User: A lone phenylalanine stands out in the largely helical site on my target, a DUF7041 domain-containing protein from Neoptera.

Target: MTGSTEDLTATPVIARTAVRLPEFISTDPELWFAMVEGSFTGNQITSEKTKFGHVISALPSRFATEVKDIILNPPPTEPYTKLKTELIQRLCASQEEKTRQLLEREEIGDRKPSQFLRHLQNLADTSISESLLKTLWVSRLPKCIQVALAIIKDKSLSDLASHADSIAEASRPVASQVSEASNSRPDDRLAARLTQFAASLSQEIASLRQEIHTLRESRSNSRTRSPAPSRFRQRSRSRQLTVTH

Starting minibinder: DEEAREFRRRMAKARRRVEERASSFMDEFAREHPGTSAEEVRAILLAMLALFRILLRDVQDEFLAARRRRR

This is the structural model for those sequences.
């Protein structure tokens, strides 16, 4: 009778060590699995079936869908190894497809600039820099909005999107007129004049902001300076200070 | 108070300068390039003016915030 040895593997799952896996890292599943395997090693978890069960439980449902076939029909051998390999490979392939779609000409259509940005962000996820994403997004806006946004390129992408929506709303009839034939570029003289005008707008804003900064410094210094009567009273204060020294 | 009125005058003066330059730009370009090309330039300048007004509101809010911190 060998039933006692078979029952060793039949111990309830609750008797196994409870492992707390780190939160899934969808942008770097290889790193996540490295951390997970560190946890398995630290808790002496070696069974493929046990590892498989822990990973399924920790995997957000959105990403579990990517390996649904393996979850529903686990291979009889090495189910954890298969799940790990396929999840990593499929997530990388899915991201490459989204990146390709992003680099191909996605069009804004009827969307607001901010809605279009969210669409491009979903396609890009974390596969490209924010700088490149901003460049792609801006390049696909109506020309009049593109030129206007050039004035404030130092703002966050979220702020740019909010401003783009406001500009589009304020200039809607004009933006519609321009959107169709945006293929032609202004000549070099026109582009230079528009750039000079945009720079003049930026200079006006910067000048006003500098005045705010100067006013803050003047108020601070005025608060700490002696009042005008204090020249008269300063002679008295100077005698007090002199006497006490 | 007088400090706030002076800053408002500075902003109004800046707005007038920008609007005048945009109008001159449109008039000069329309004389040189009548037709649909002038309409495209007009759309660009109007969008830039819309942005400038947004930025002026931001500047006004920055000014009021700086005054509040004095209190």
């Amino acid at each position: 009778m060998t039933g006692s040895t078979e029952d060793l593997t039949a111990t309830p799952v609750i008797a196994r060590t409870a492992v707390r896996l780190p939160e899934f890292i969808s942008t770097d599943p290889e790193l996540w699995f490295a951390m997970v395997e560190g946890s398995f090693t630290g808790n002496q978890i070696t069974s493929e079936k046990t590892k498989f069960g822990h990973v399924i439980s920790a995997l957000p449902s959105r990403f579990a869908t990517e390996v649904k076939d393996i979850i529903l029909n686990p291979p009889p051998t090495e189910p954890y190894t298969k799940l790990k390999t396929e999840l990593i490979q499929r997530l990388c392939a899915s991201q490459e497809e989204k990146t390709r779609q992003l680099l191909e000409r996605e069009e804004i259509g009827d969307r607001k600039p901010s809605q279009f940005l969210r669409h491009l962000q979903n396609l890009a996820d974390t596969s490209i820099s924010e700088s490149l994403l901003k460049t792609l997004w801006v390049s696909r806006l109506p020309k009049c909005i593109q030129v206007a946004l050039a004035i404030i390129k130092d703002k966050s992408l979220s702020d740019l999107a909010s401003h783009a929506d406001s500009i589009a709303e304020a200039s809607r009839p004009v933006a519609s007129q321009v959107s169709e034939a945006s293929n032609s570029r202004p000549d070099d003289r026109l582009a230079a004049r528009l750039t000079q005008f945009a720079a003049s707008l930026s200079q006006e804003i910067a000048s006003l902001r500098q005045e705010i900064h100067t006013l803050r410094e003047s108020r601070s210094n005025s608060r700490t300076r002696s009042p005008a009567p204090s020249r008269f009273r300063q002679r008295s204060r100077s005698r007090q200070l002199t006497v006490t020294h | 108070d007088e400090e706030a009125r002076e800053f408002r005058r500075r902003m109004a003066k800046a707005r007038r300068r920008v609007e005048e330059r945009a109008s001159s730009f449109m008039d000069e370009f329309a004389r040189e390039h009548p037709g649909t090309s002038a309409e495209e330039v007009r759309a660009i300048l109007l969008a830039m003016l819309a942005l400038f007004r947004i930025l002026l509101r931001d500047v006004q809010d920055e000014f009021l915030a700086a005054r509040r911190r004095r209190r």

How do they meet?

Reply: Two binder helices lie against the site. Residues numbered up to 71 here are the binder's, and higher numbers are the target's. Every structure and outcome is computed, with no affinity measurement behind it.

User: Phe63, on the second helix, rests against the target's Ile212 and Leu215. Should I expect phenylalanine 63 to threonine to leave binding intact, or change it?

Reply: Change it, for the worse, the prediction says. Threonine only grazes Ile212, and Val59 loses Ile205 and Leu208. A small polar side chain probably cannot cover this hydrophobic patch.

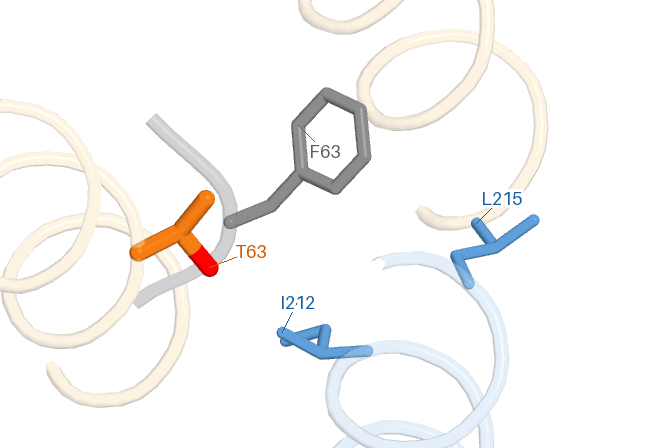
Phenylalanine 63 to threonine beside Ile212 and Leu215, with the old side chain gray, the new orange and target residues blue. The close-ups each come from a single predicted structure, whose polar contacts are dashed; a bond that most other predictions lack is treated as absent in the text.

User: Glu39, on the same helix, skims Gln177. Does the glutamate 39 to arginine variant bind more tightly than the parent sequence?

Reply: No, predicted binding is essentially unchanged. Arginine merely brushes Val178, which suggests that neither charge is much engaged.

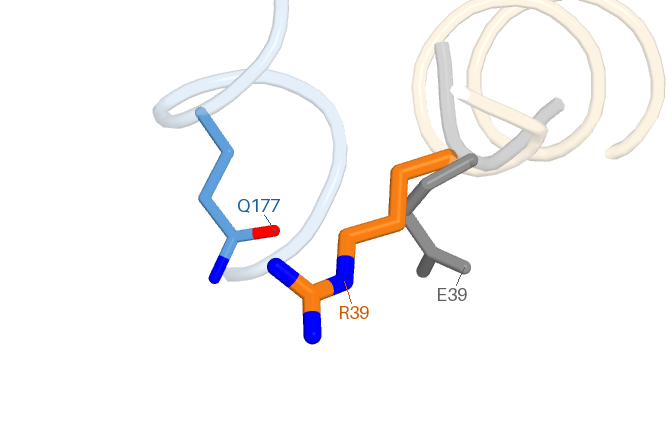
Glutamate 39 to arginine near Gln177.

User: Arg70, at that helix's end, touches the like-charged Arg219. Does arginine 70 to lysine enhance binding?

Reply: No, modelled binding is unaltered. Lysine keeps the positive charge and makes only glancing contact with Arg216 and Ser220.

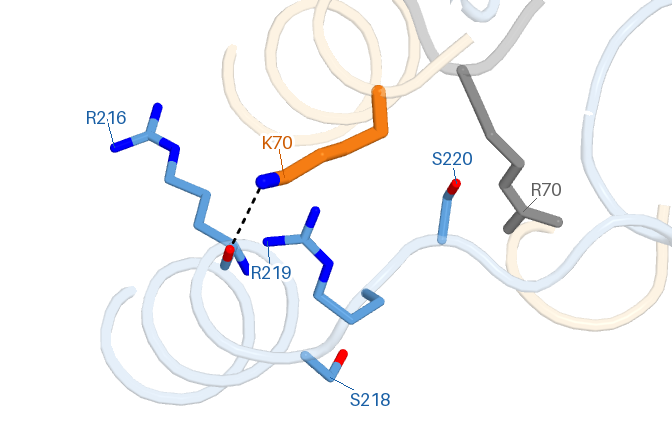
Arginine 70 to lysine near Arg216, Arg219 and Ser220.

User: Leu51, midway along, nestles among Ala148, Ile151, Ile152 and Ile167. Is the binder improved by leucine 51 to methionine?

Reply: It appears so in the prediction, and the swap enters the parent sequence. Methionine keeps those partners, though Ala43 loses Val174. Its flexible, unbranched chain may fit more easily.

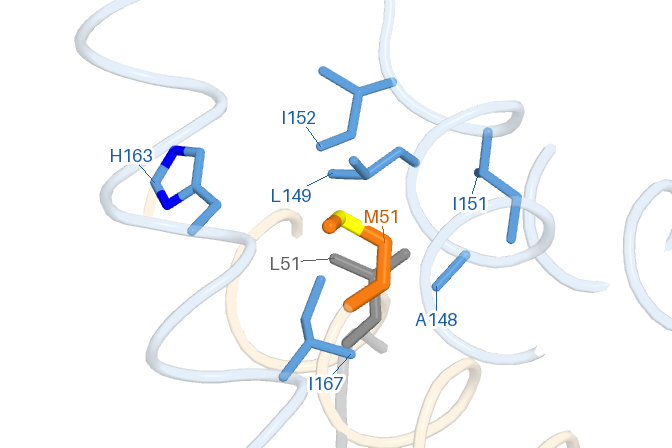
Leucine 51 to methionine among Ala148, Ile151, Ile152 and Ile167.

User: Arg21, on the first helix, lies against Phe197 and forms a salt bridge with Glu204. What's the binding outcome of arginine 21 to tyrosine?

Reply: A large predicted reduction. Tyrosine still meets Phe197, but the bridge disappears and Val59 loses Ile205. An aromatic ring apparently cannot replace the charge pairing.

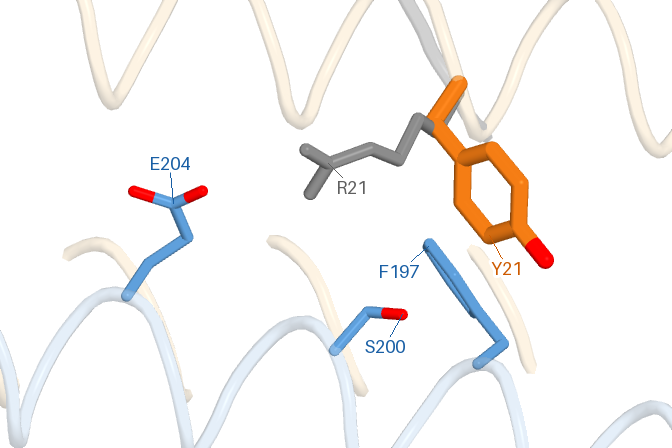
Arginine 21 to tyrosine beside Phe197 and Glu204.

User: Returning to Phe63, against Ile212 and Leu215, does the binder attach better after phenylalanine 63 to tyrosine?

Reply: No, it is expected to attach about as before. Tyrosine keeps both contacts. Together with the threonine trial, that suggests the bulky ring is what counts.

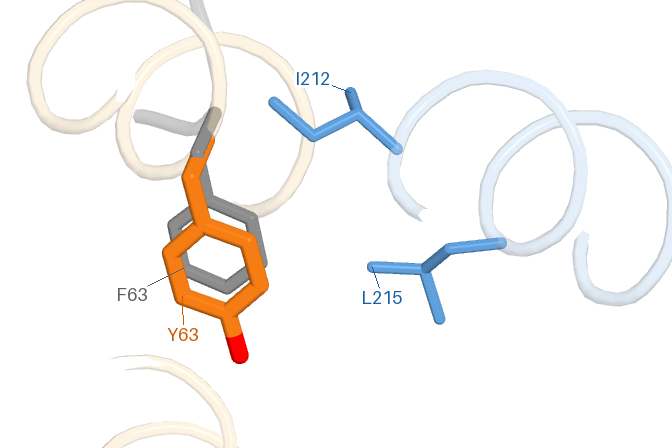
Phenylalanine 63 to tyrosine beside Ile212 and Leu215.

User: Arg10, on the first helix, pairs with Glu211, while Met51 touches Ala148, Ile151, Ile152 and Ile167. Should arginine 10 to lysine plus methionine 51 to tyrosine leave binding intact, or change it?

Reply: Predicted binding changes greatly for the worse. Both positions keep their partners, but Leu46 loses Ser171, Ala50 loses Ile167 and Ile54 loses His163. Tyrosine may wedge the helices apart, although the trial isolates neither swap.

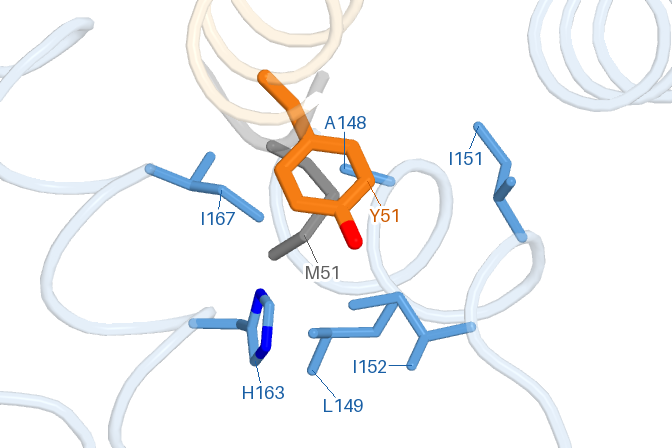
Methionine 51 to tyrosine among Ala148, Ile151, Ile152 and Ile167.

User: With Arg10 still bridging to Glu211, does arginine 10 to phenylalanine give tighter binding?

Reply: No; computed binding is far weaker. The new residue cannot be placed reliably, so blaming the missing positive charge is only an inference.

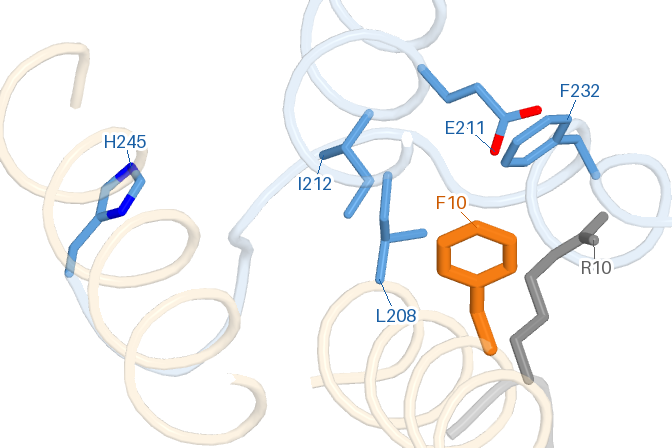
Arginine 10 to phenylalanine near Leu208, Glu211 and Ile212.

User: On the second helix, Ala43 touches Cys144, and Val59 meets Ile205, Leu208 and Arg209. Does alanine 43 to arginine with valine 59 to threonine enhance binding?

Reply: Yes, it enhances predicted binding, and both swaps carry forward. Arg43 keeps Cys144, adds Pro173 and hydrogen-bonds to the Ser171 backbone, while Thr59 retains only Leu208. The added contacts may outweigh those lost, but neither swap can be credited alone.

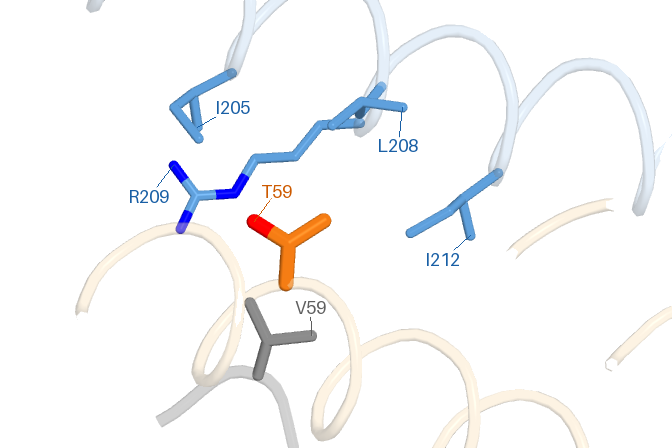
Valine 59 to threonine near Ile205, Leu208 and Arg209.

User: Arg70 leans on Arg219. Is the binder improved by arginine 70 to serine?

Reply: It appears not; the prediction hardly moves. Serine scarcely reaches Arg219, and Met51 picks up Ile167. The arginine contact seems dispensable.

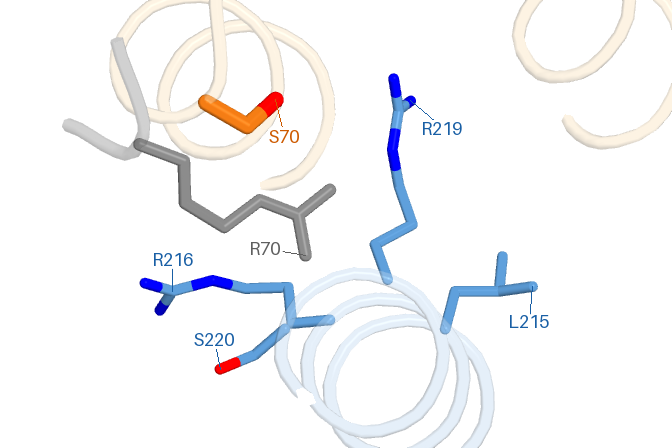
Arginine 70 to serine near Arg216 and Arg219.

User: Met51 sits against Ala148, Ile151 and Ile152 in the parent sequence. What's the outcome of methionine 51 to alanine?

Reply: A predicted improvement, which is kept. Alanine holds the same partners, while Ile54 gains Ile152 and Leu55 gains Ile151. Small alanine, like pliable methionine, may relieve crowding that leucine or tyrosine would cause.

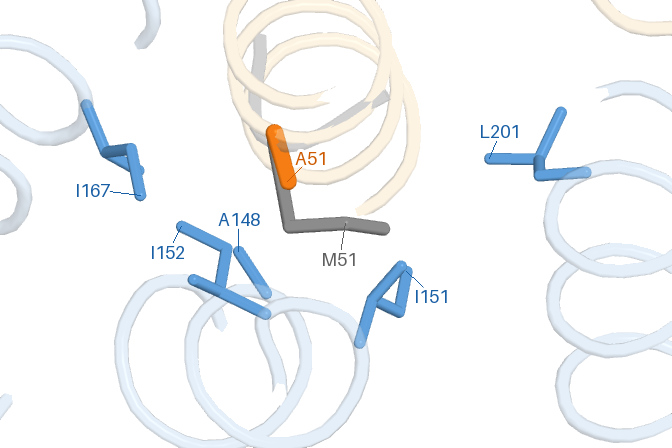
Methionine 51 to alanine among Ala148, Ile151 and Ile152.

User: Ala47, one turn away, touches Cys144. Does the binder attach better after alanine 47 to proline?

Reply: No, it is predicted to attach far less well. Proline touches Cys144 and Ser171. Despite gains along the first helix, Phe25 and Val41 lose Leu190, and Glu39 loses a hydrogen bond to the Val174 backbone. Proline probably distorts the second helix.

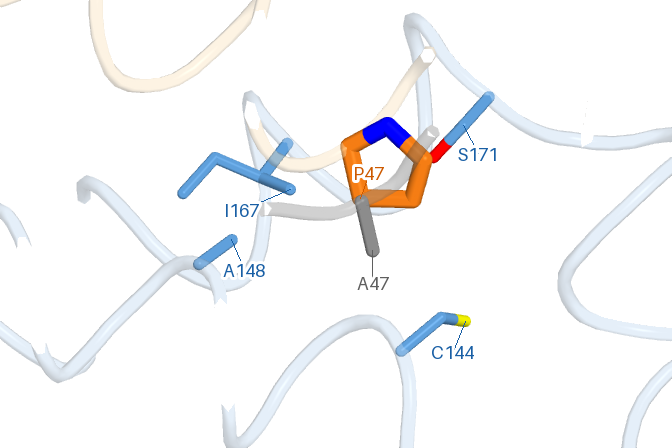
Alanine 47 to proline beside Cys144 and Ser171.

User: Neighbouring Met48 reaches Val147, Ile151, Leu194, Phe197 and Ala198. Should methionine 48 to serine leave binding intact, or change it?

Reply: Change it, much for the worse, as modelled. Serine keeps only Phe197, and contacts elsewhere reshuffle. It likely leaves a hydrophobic gap between target helices.

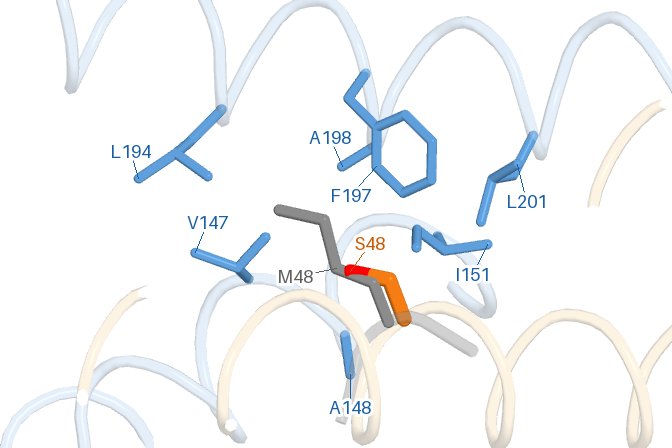
Methionine 48 to serine among Val147, Ile151, Leu194 and Phe197.

User: Ile44, a turn earlier, contacts Cys144 and Leu194. Does the isoleucine 44 to leucine variant bind more tightly?

Reply: No; predicted binding is much weaker. Leucine keeps both partners, and Met48 loses Ala198. Branching may matter, but the contacts don't explain so large a drop.

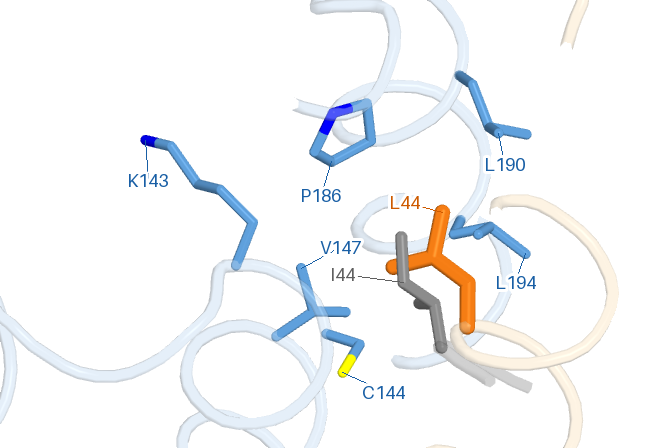
Isoleucine 44 to leucine beside Cys144 and Leu194.

User: Ala47 meets Cys144, and Leu55, further along, meets Ile151 and Ile205. Does alanine 47 to proline with leucine 55 to alanine enhance binding?

Reply: No, it reduces computed binding. Proline adds Ser171, and Ala55 keeps only Ile205. Some contacts form elsewhere, but the losses at Leu190 and Val174 recur, again suggesting distortion by proline.

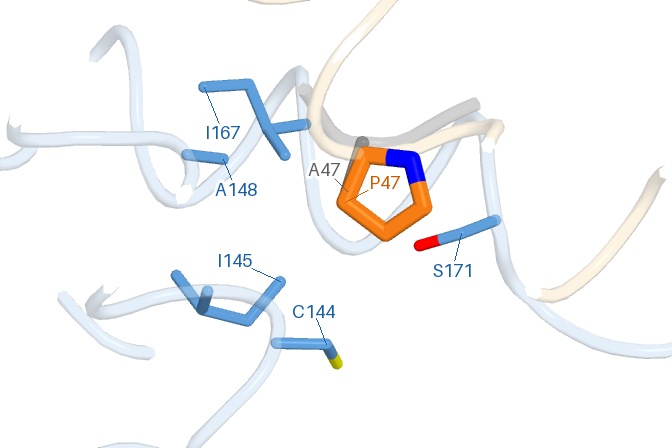
Alanine 47 to proline near Cys144, Ala148 and Ser171.

User: Arg70 remains against positively charged Arg219. Is the binder improved by arginine 70 to methionine?

Reply: It appears not; expected binding stays level. Methionine lies along Arg216 and Arg219, and Thr59 gains Leu208. Any repulsion it removes is probably minor.

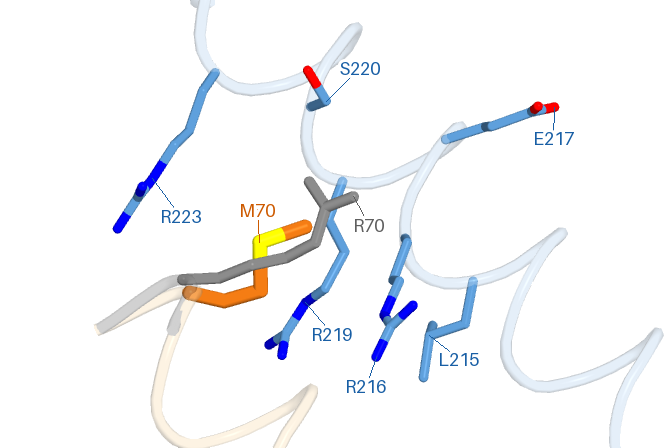
Arginine 70 to methionine beside Arg216 and Arg219.

User: Ala47 touches Cys144, whereas terminal Arg71 has no lasting target contact. What's the outcome of alanine 47 to aspartate with arginine 71 to glutamate?

Reply: A large predicted reduction. Neither new residue engages the target steadily, and Glu39 loses Val174, Arg43 loses Pro173 and Ile44 loses Cys144. A charge in the snug space at 47 is the likelier cause, though the swaps aren't separated.

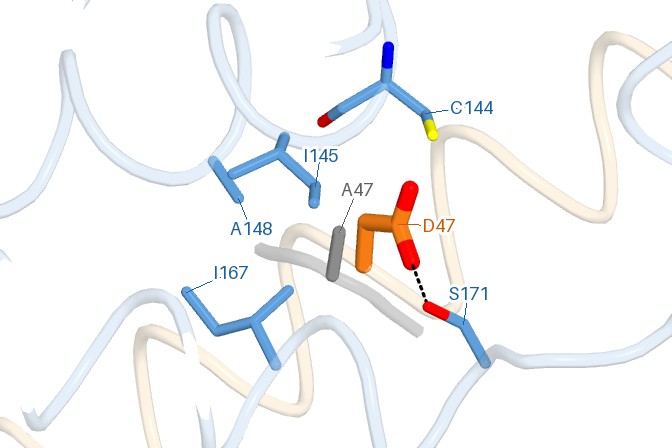
Alanine 47 to aspartate near Cys144, Ala148 and Ser171.

User: Arg5, early in the first helix, has no stable target partner. Does the binder attach better after arginine 5 to tyrosine?

Reply: No, about as before, by prediction. Tyrosine finds no partner either, though Glu28 settles against Arg193. The position seems to lie outside the interface.

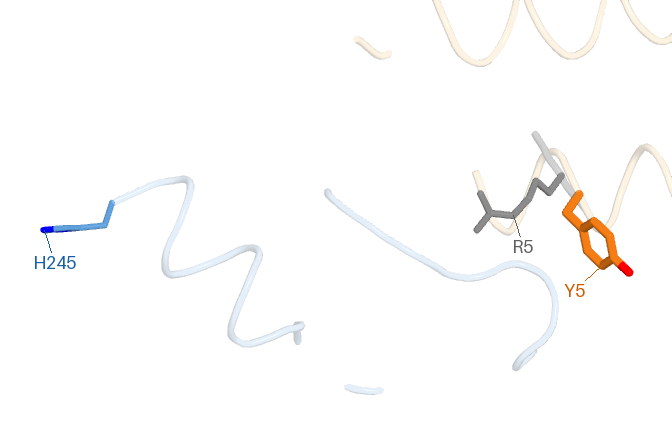
Arginine 5 to tyrosine, shown with His245.

User: Which design is best overall?

Reply: The one carrying alanine 43 to arginine, leucine 51 to alanine and valine 59 to threonine, predicted to bind far better than the start.

Its sequence: DEEAREFRRRMAKARRRVEERASSFMDEFAREHPGTSAEEVRRILLAMLAAFRILLRDTQDEFLAARRRRR

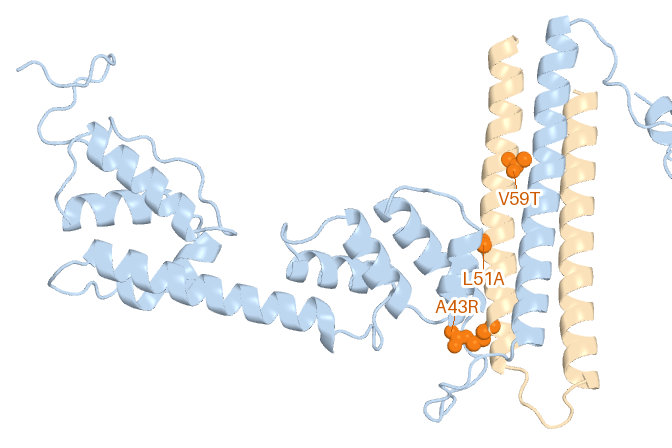
The final complex, with the target pale blue, the binder pale orange and the changed side chains as orange spheres.

User: What does this target want from a binder?

Reply: The predictions favor a closely fitted hydrophobic face: isoleucine at binder position 44, long methionine at 48, small alanines at 47 and 51, and an aromatic ring at 63. Alongside it, they favor arginines at 10 and 21, facing the target's Glu211 and Glu204, and Arg43 with Thr59 as a pair. Positions 5, 39 and 70 tolerate the swaps tried.

They argue against aromatics at 10 and 21, leucine at 44, proline at 47, and small polar residues at 48 or 63. Aspartate at 47 and tyrosine at 51 also look risky, though that evidence comes only from paired swaps.